How can an antibody grip a surface that mixes exposed backbone, small hydrophobic patches and charges of both signs? The target here, a bacterial HMA domain-containing protein, poses that problem with a helix bearing cysteine and arginine beside strands bearing aspartates. All structures and binding outcomes below are computer predictions, not measurements.

Target sequence: MADAYKVDGMTCGGCARSVSNAIIKAAPDAAVTVDLATGTVLVDGGIPAELVRQAVETAGFDFGGVAG

Starting antibody Fv: VH: QVQLVQSGAEVKKPGASVKVSCKASGYNFTIGYIHWVRQAPGQGLEWMGYIIPVLDGTDYHQNFKDRVTMTRDTSISTAYMELSRLRSDDTAVYYCARDNAATPDGRYEVIWGQGTTVTVSS VL: DIVMSQSPSSLSASVGDRVTITCKSSQSLYYSDDGKNDLAWYQQKPGKSPKLLIYWASTRASGVPDRFSGSGSGTDFTLTISSLQPEDFATYYCQQDGSGYTFGQGTKLEIK

Co-folded model of the target and the binder:
């Protein structure tokens, strides 16, 4: 099952790529989907939430926690 | 093999609704995007919106926002697009397209359904 | 919406020709953090679904022949077919995904 996270500050396709790449760099087995309309990042691959938070914050965006 | 198979052609009267289905196979349906794009006869491609199946998250183009509903049933790997209050200028081929999730290989892939012809006439 | 304008609207050419199709966006599609542009090119043959050719302005999709190349940055983009083949007669669309999704109006490439 994929896990969903709130991420604030993503406004364009480039932002989505930046977040996705940071997560994949931190977790090479991840698959990432970004919903720009709601600021939700879906991460498949059993990746710990703390690793996702660190990647998101390193990419320059605000981690808003588990979305659901 | 990734595949999107759409429902068959529809003929509708103005004022009715149409619901087109898009059944996915060969990949994890819960990951990535399903876009809906239409093409009127002799015209170009027009993006209508997307759904992210696991999130039930949607983003609709402003031109369709008050008439379109995109849904899914993950148990049968199927996305749906419903367009209400049909007009004759809604006559078009309606496509679903799968846009993959970002993965380590970095490749971007889009797979299209075969299209569904919707004819709206009096 | 970001408006995408293609030129020309149609074009006649012979097998072996080099052809160039242009696309202009109403806003920059360049993202400075990764240096990529949110611009794709699609090919569509009559009665068929579109097929992705190029993404990020210049990256060929899997299985696309190397005679197709994309270039440009910011607001001005070009699709080039270096040596036209019989199977390349089709309509070509540019598409942006930087802010929403918008297609150009298309360029019909016909045999001369």
């Amino acid at each position: 099952m994929a896990d969903a996270y709130k991420v604030d500050g993503m406004t364009c396709g480039g932002c989505a790529r930046s977040v996705s790449n940071a997560i994949i760099k931190a977790a090479p087995d991840a698959a990432v989907t970004v919903d720009l309309a709601t600021g939700t990042v879906l991460v498949d691959g059993g990746i710990p939430a703390e690793l996702v938070r660190q990647a998101v914050e390193t990419a320059g965006f605000d981690f808003g926690g588990v979305a659901g | 093999q990734v595949q999107l198979v759409q429902s068959g052609a529809e003929v509708k009267k103005p004022g009715a609704s149409v619901k087109v289905s898009c059944k996915a196979s060969g990949y994890n349906f819960t990951i990535g995007y399903i876009h809906w794009v239409r093409q009127a006869p002799g015209q170009g491609l027009e993006w209508m919106g997307y759904i992210i199946p696991v999130l039930d998250g949607t983003d609709y183009h402003q031109n369709f926002k008050d008439r379109v509903t995109m849904t899914r049933d993950t148990s049968i790997s199927t996305a749906y697009m419903e367009l209400s209050r049909l007009r004759s200028d809604d006559t078009a081929v309606y496509y679903c397209a799968r846009d993959n999730a970002a993965t380590p290989d970095g490749r971007y892939e889009v797979i299209w359904g075969q299209g569904t012809t919707v004819t709206v006439s009096s | 919406d970001i408006v995408m304008s293609q030129s020309p609207s149609s074009l006649s050419a012979s097998v072996g020709d080099r052809v160039t199709i242009t696309c202009k966006s109403s806003q920059s599609l360049y993202y400075s953090d990764d240096g990529k542009n949110d611009l794709a090119w699609y090919q569509q043959k009559p009665g068929k679904s579109p097929k992705l050719l190029i993404y990020w302005a210049s990256t060929r999709a899997s299985g696309v022949p190397d005679r197709f190349s994309g270039s440009g940055s910011g607001t001005d983009f070009t699709l080039t077919i270096s040596s036209l083949q019989p199977e390349d007669f089709a309509t070509y669309y540019c598409q942006q995904d930087g802010s929403g999704y918008t297609f150009g109006q298309g360029t019909k490439l016909e045999i001369k």

Numbering runs sequentially along each chain. At the start, the heavy chain mainly covers the target's strands, while the light chain meets the stretch from Cys12 to Arg17. Each variant is made from, and compared with, the parent sequence, meaning the best design so far.

Q: Heavy-chain Tyr50 hydrogen-bonds to target Asp35, and light-chain Asp34 forms a salt bridge with target Arg17. What is the binding outcome of Y50W+D34T?

A: Greatly impaired binding is predicted, with no reliable placement of the antibody. Tryptophan lacks the hydroxyl and threonine lacks the charge, so either change could be responsible.

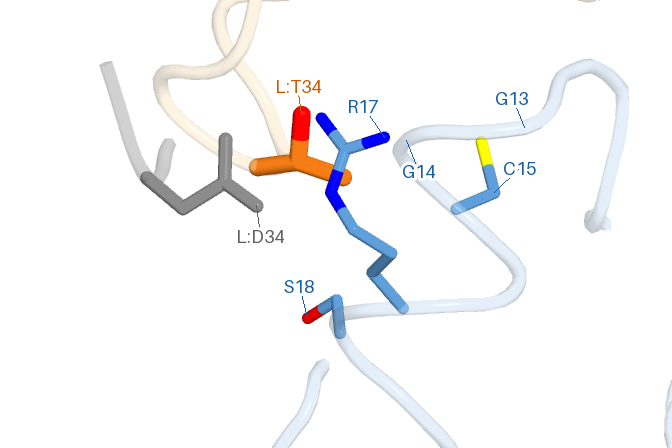
Light-chain D34T laid onto the parent pose, with the old side chain gray, the new one orange, and target residues including Gly14 and Arg17 blue. In every panel, a dashed line is a polar contact in that particular model; the description keeps to bonds found in a majority of the models.

Q: Light-chain Asp34 and Asp38 both pair with target Arg17. Is binding diminished in the D34R+D38R variant?

A: Yes, predicted binding is sharply diminished. No dependable complex emerges, probably because two positive side chains now face a positive arginine.

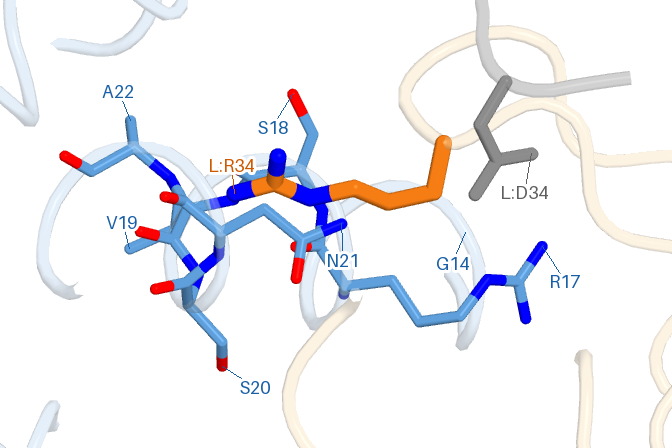
Light-chain D34R laid onto the parent pose, near target Arg17, Ser18 and Asn21.

Q: Heavy-chain Ile31 rests against target Asp44, and light-chain Lys36 against target Arg17. Can I31R+K36L be regarded as beneficial?

A: Yes, it is predicted to be beneficial, and both changes are kept. Heavy-chain Arg31 forms a salt bridge with Asp44 and touches target Ala31, while light-chain Leu36 still contacts Arg17. Adding an attraction and removing a likely repulsion may both help.

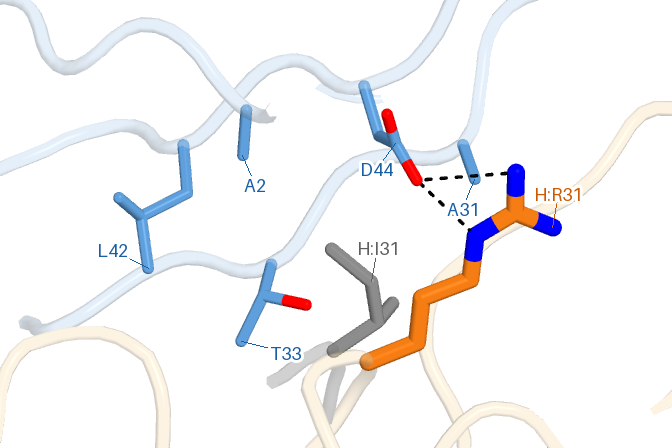
Heavy-chain I31R with target Ala31, Leu42 and Asp44.

Q: Heavy-chain Leu55 touches target Thr40 and Leu42, and heavy-chain Ala102 shares a backbone hydrogen bond with target Val32. Does L55F+A102G leave binding increased, decreased or unchanged?

A: Greatly decreased, by prediction, and the binding geometry becomes uncertain. The ring may crowd the strands, or glycine may loosen its loop.

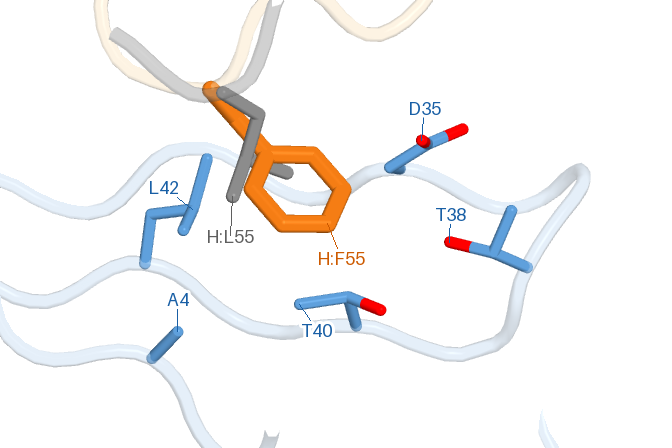
Heavy-chain L55F with target Thr38, Thr40 and Leu42.

Q: Heavy-chain Asp59 touches target Ala37, while light-chain Asp38 touches target Gly13, bonds to the Gly14 backbone and pairs with Arg17. May I ask whether D59E+D38I is bad news for binding?

A: Yes, the prediction is very bad news, and no trustworthy pose is found. Isoleucine can make neither polar bond of Asp38, which makes it the likelier cause, though the longer glutamate may contribute.

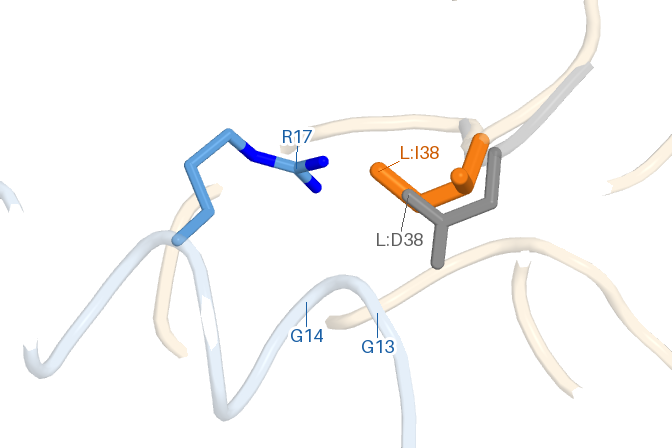
Light-chain D38I laid onto the parent pose, near target Gly13, Gly14 and Arg17.

Q: Heavy-chain Gly57 has no lasting target contact, and light-chain Gly98 bonds backbone to backbone with target Gly13. Would G57S+G98Y make the binder better?

A: Probably, yes. Predicted binding improves, and both changes join the parent sequence. Ser57 hydrogen-bonds to target Asp35, while Tyr98 keeps the backbone bond and lies against target Cys12. Each seems to use space that glycine leaves empty.

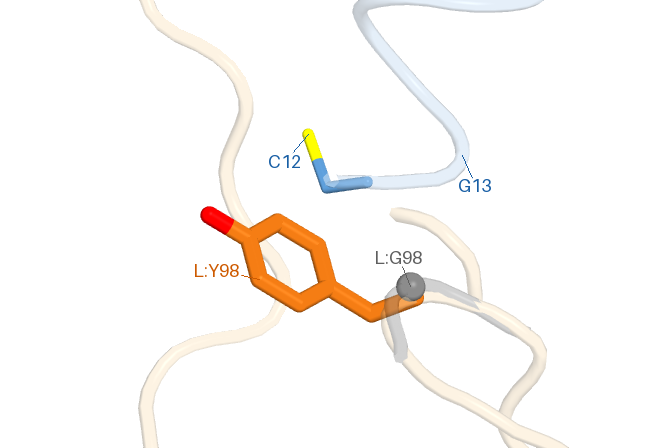
Light-chain G98Y with target Cys12 and Gly13.

Q: Heavy-chain Tyr33 contacts target Thr33 and Val34, hydrogen-bonding to the latter's backbone, while light-chain Ser99 makes no consistent contact. How would you characterise the outcome of Y33F+S99I?

A: Improved binding is predicted, and both changes are carried forward. Phe33 retains only the Thr33 contact, and Ile99 reaches target Cys12. New hydrophobic packing may outweigh the lost hydrogen bond, but neither change is tested alone.

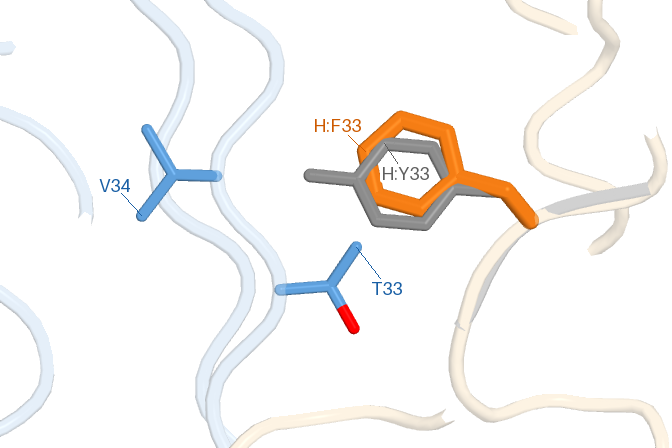
Heavy-chain Y33F with target Thr33 and Val34.

Q: Heavy-chain Ala101 sits against target Ala31, and neighbouring heavy-chain Ala102 bonds to the backbone of target Val32. Is binding diminished by A101V+A102P?

A: Yes, computed binding is severely diminished. Neither new residue holds the target, and heavy-chain contacts with target Ile24, Ala31 and Leu42 disappear. Proline has no amide hydrogen to donate and restricts the backbone, so it may disrupt the pairing, perhaps aided by valine's bulk.

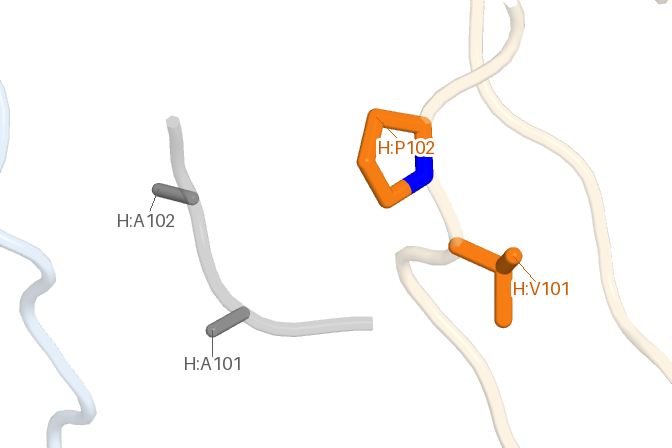
Heavy-chain A101V+A102P, with the old binder laid onto the new pose and no target residue drawn.

Q: Heavy-chain Gly32 and Ala102 use their backbones to bond with target Thr33 and Val32, respectively. How would you classify the effect of G32Y+A102V?

A: Predicted binding is greatly decreased. Both bonds vanish, as does packing against target Thr33 and Ala31, although heavy-chain Arg31 gains a hydrogen bond to Thr33. Added bulk plausibly pushes the loops off the strand.

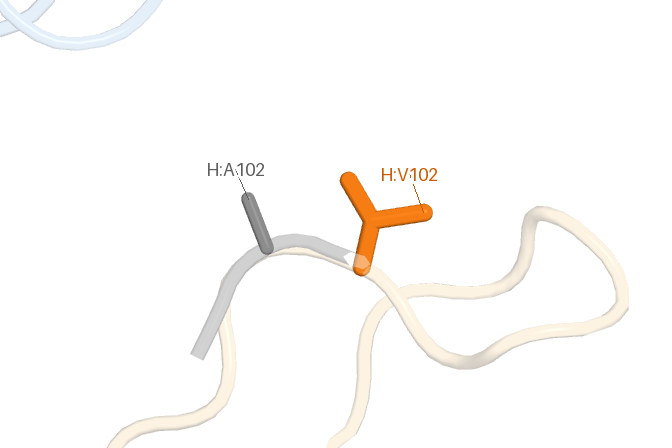
Heavy-chain A102V, with the old binder laid onto the new pose and no target residue drawn.

Q: Heavy-chain Thr30 grazes target Leu42 and Asp44, and light-chain Tyr98 contacts target Cys12 and bonds to Gly13. Is T30H+Y98N bad news for binding?

A: Neither good nor bad. Predicted binding is about the same, and the parent sequence stays. His30 brushes Leu42, and Asn98 keeps the backbone bond, but neither it nor light-chain Ile99 now packs against Cys12. That packing appears dispensable here.

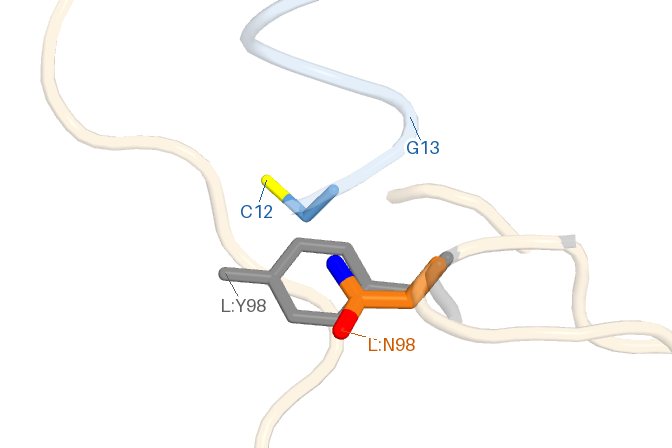
Light-chain Y98N with target Cys12 and Gly13.

Q: Heavy-chain Ala102 bonds to target Val32, while light-chain Tyr98 meets target Cys12 and Gly13. May I ask whether A102G+Y98F is bad news?

A: Yes, it is bad news for predicted binding. Both positions keep their contacts, but heavy-chain Thr103 leaves target Ala31, and heavy-chain Pro104 moves onto it from Ile24 and Pro28. The shift suggests that glycine unsettles the loop, though the lost tyrosine hydroxyl could also matter.

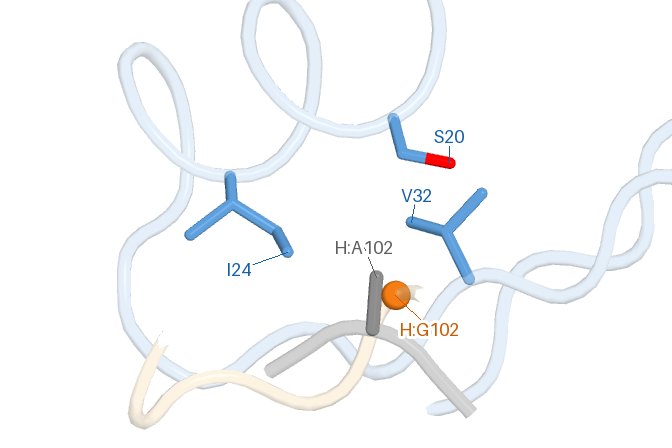
Heavy-chain A102G with target Ser20, Ile24 and Val32.

Q: Heavy-chain Ala102 pairs with the target's Val32 backbone, and light-chain Asp38 engages target Gly13, Gly14 and Arg17. Would A102I+D38S make the binder better?

A: Probably not. Predicted binding looks about unchanged, so neither change is kept. Ile102 retains the backbone bond and adds packing against target Ser20 and Ile24, while Ser38 and the backbone of light-chain Leu36 hydrogen-bond to Arg17. These gains may offset the lost salt bridge.

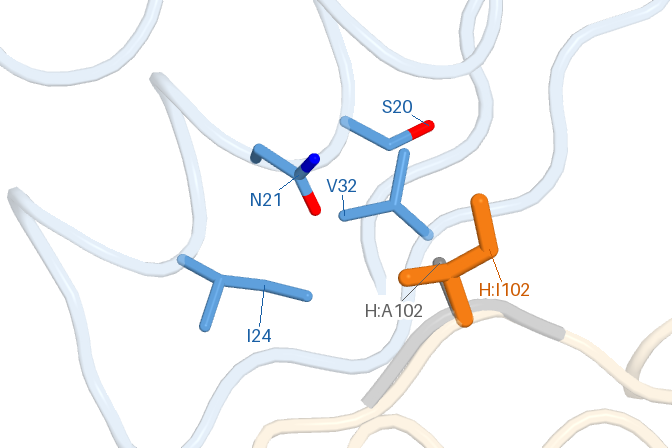
Heavy-chain A102I with target Ser20, Ile24 and Val32.

Q: Light-chain Trp56 lies against target Arg17, and heavy-chain Ala102 bonds to target Val32. What is the binding outcome of A102L+W56Q?

A: Impaired binding is predicted. Leu102 makes the same contacts as isoleucine, but Gln56 only skims Arg17. Losing the broad aromatic face beside the arginine is the likelier cost.

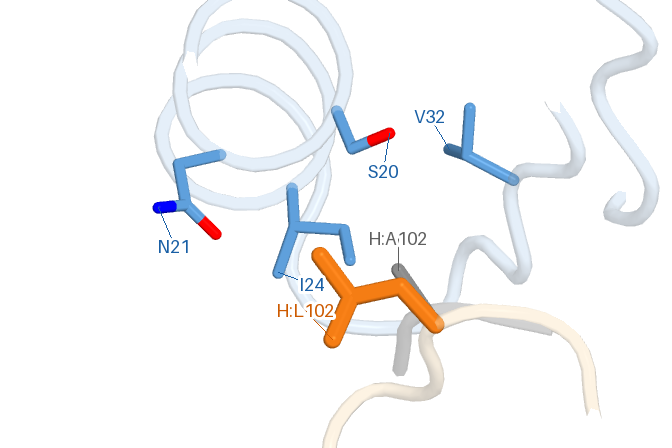
Heavy-chain A102L with target Ser20, Ile24 and Val32.

Q: Heavy-chain Asp59 touches target Ala37, and light-chain Leu36 touches target Arg17. Is binding diminished in the D59L+L36D variant?

A: Yes, modelled binding is greatly diminished. Yet Leu59 still touches Ala37 and Asp36 gains a salt bridge to Arg17, so the contacts do not explain the result. Crowding another acid beside light-chain Asp34 and Asp38 is one possible cost.

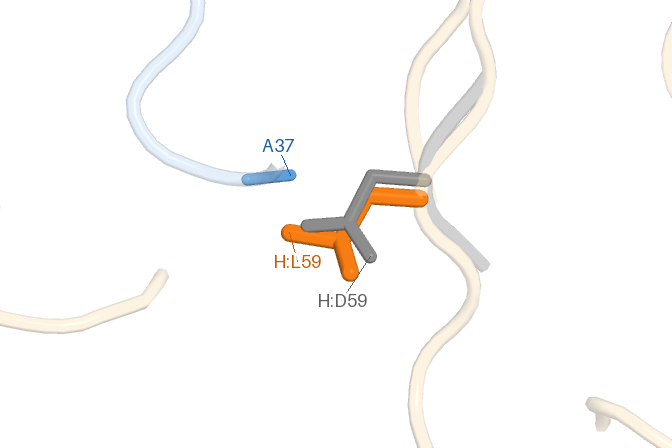
Heavy-chain D59L with target Ala37.

Q: Heavy-chain Leu55 contacts target Leu42, and light-chain Tyr31 covers target Cys12, Gly14 and Cys15. Can L55K+Y31I be regarded as beneficial?

A: No, it is predicted to be highly detrimental, and the antibody cannot be placed with confidence. A charge beside a hydrophobic patch and the loss of a flat ring could each do harm.

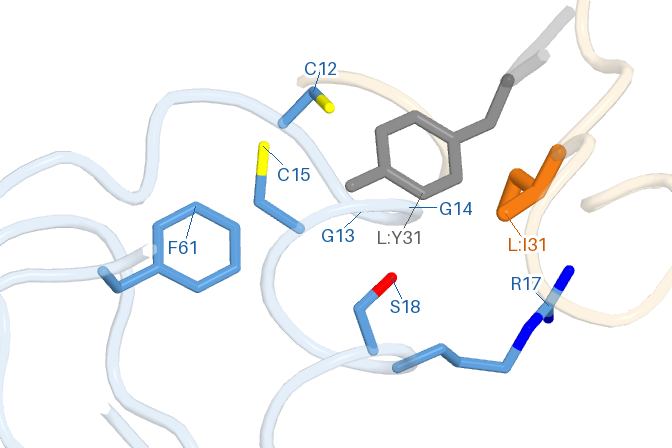
Light-chain Y31I with target Cys12, Gly14, Cys15 and Phe61.

Q: Heavy-chain Val54 also touches target Leu42, and light-chain Tyr31 covers that same cysteine patch. Is binding increased, decreased or unchanged by V54M+Y31L?

A: Decreased, according to the prediction. Met54 keeps Leu42 and adds target Ala2, but Leu31 reaches only target Gly14. A branched side chain seems unable to span the cysteines as the ring does.

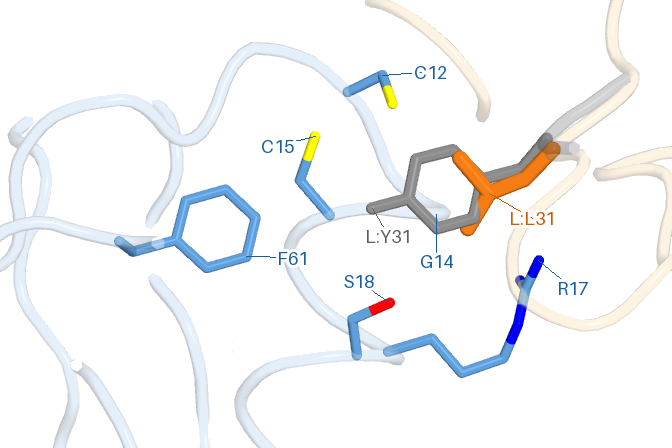
Light-chain Y31L with target Cys12, Gly14 and Cys15.

Q: Heavy-chain Ala101 rests on target Ala31, and light-chain Asp97 lightly brushes target Gly13. Is A101G+D97E bad news for binding?

A: No, the prediction is good news, and both changes are kept. Gly101 just grazes target Val32, and Glu97 remains marginal. Heavy-chain Pro104 trades target Ile24 for Asp29 and Ala30, while heavy-chain Thr103 leaves Ala31. The loop may settle more comfortably, though the contacts give no clear reason.

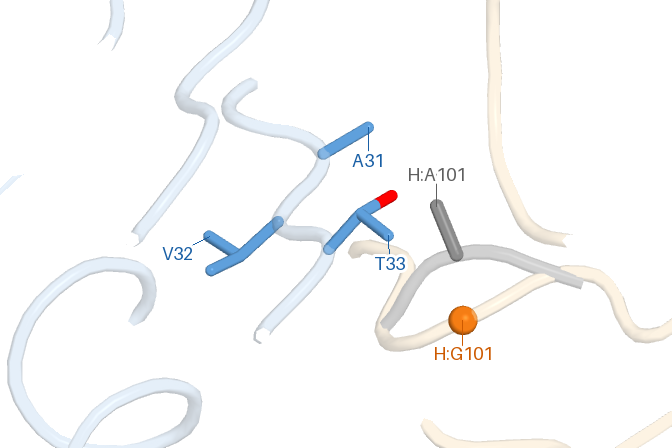
Heavy-chain A101G with target Ala31, Val32 and Thr33.

This variant is the best overall, with a confidently modelled interface and far better predicted binding than the start. It carries heavy-chain I31R+Y33F+G57S+A101G and light-chain K36L+D97E+G98Y+S99I.

Final sequence: VH: QVQLVQSGAEVKKPGASVKVSCKASGYNFTRGFIHWVRQAPGQGLEWMGYIIPVLDSTDYHQNFKDRVTMTRDTSISTAYMELSRLRSDDTAVYYCARDNGATPDGRYEVIWGQGTTVTVSS VL: DIVMSQSPSSLSASVGDRVTITCKSSQSLYYSDDGLNDLAWYQQKPGKSPKLLIYWASTRASGVPDRFSGSGSGTDFTLTISSLQPEDFATYYCQQEYIGYTFGQGTKLEIK

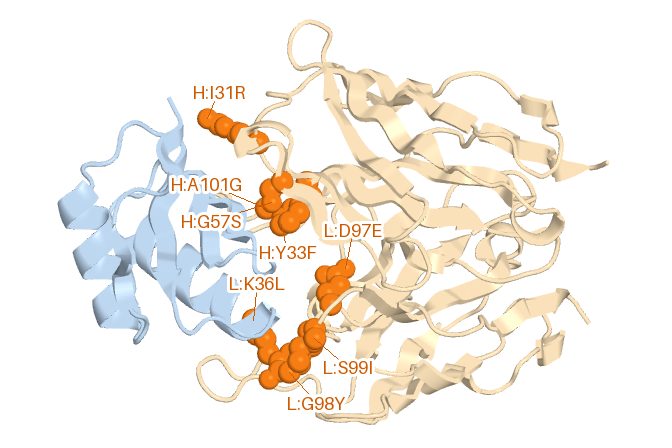
The final complex, with the target pale blue, the binder pale orange and side chains that differ from the start as orange spheres.

Because the changes come in pairs, preferences at single positions are inferences. On the heavy chain, the predictions favor Arg31 opposite target Asp44, hydroxyls at 50 and 57 for target Asp35, and hydrophobic residues at 33, 52, 54 and 55 along the strands. They also favor glycine at 32 and 101, with intact backbone bonds from 32 and 102. Alanine suits 102 and isoleucine appears tolerated, whereas variants with glycine, proline, valine or leucine there fare worse alongside their partner changes.

On the light chain, the predictions favor surrounding target Arg17 with acids at 34 and 38, a neutral leucine at 36 and tryptophan at 56, although serine can stand in at 38 alongside heavy-chain Ile102. They also favor Tyr31 across the target's cysteines and a backbone bond from 98 to target Gly13. They argue against positive charges near Arg17, a hydrophobic residue at light-chain 38, removing the light-chain rings at 31 and 56, and anything that lifts the heavy-chain loops off the target's strand.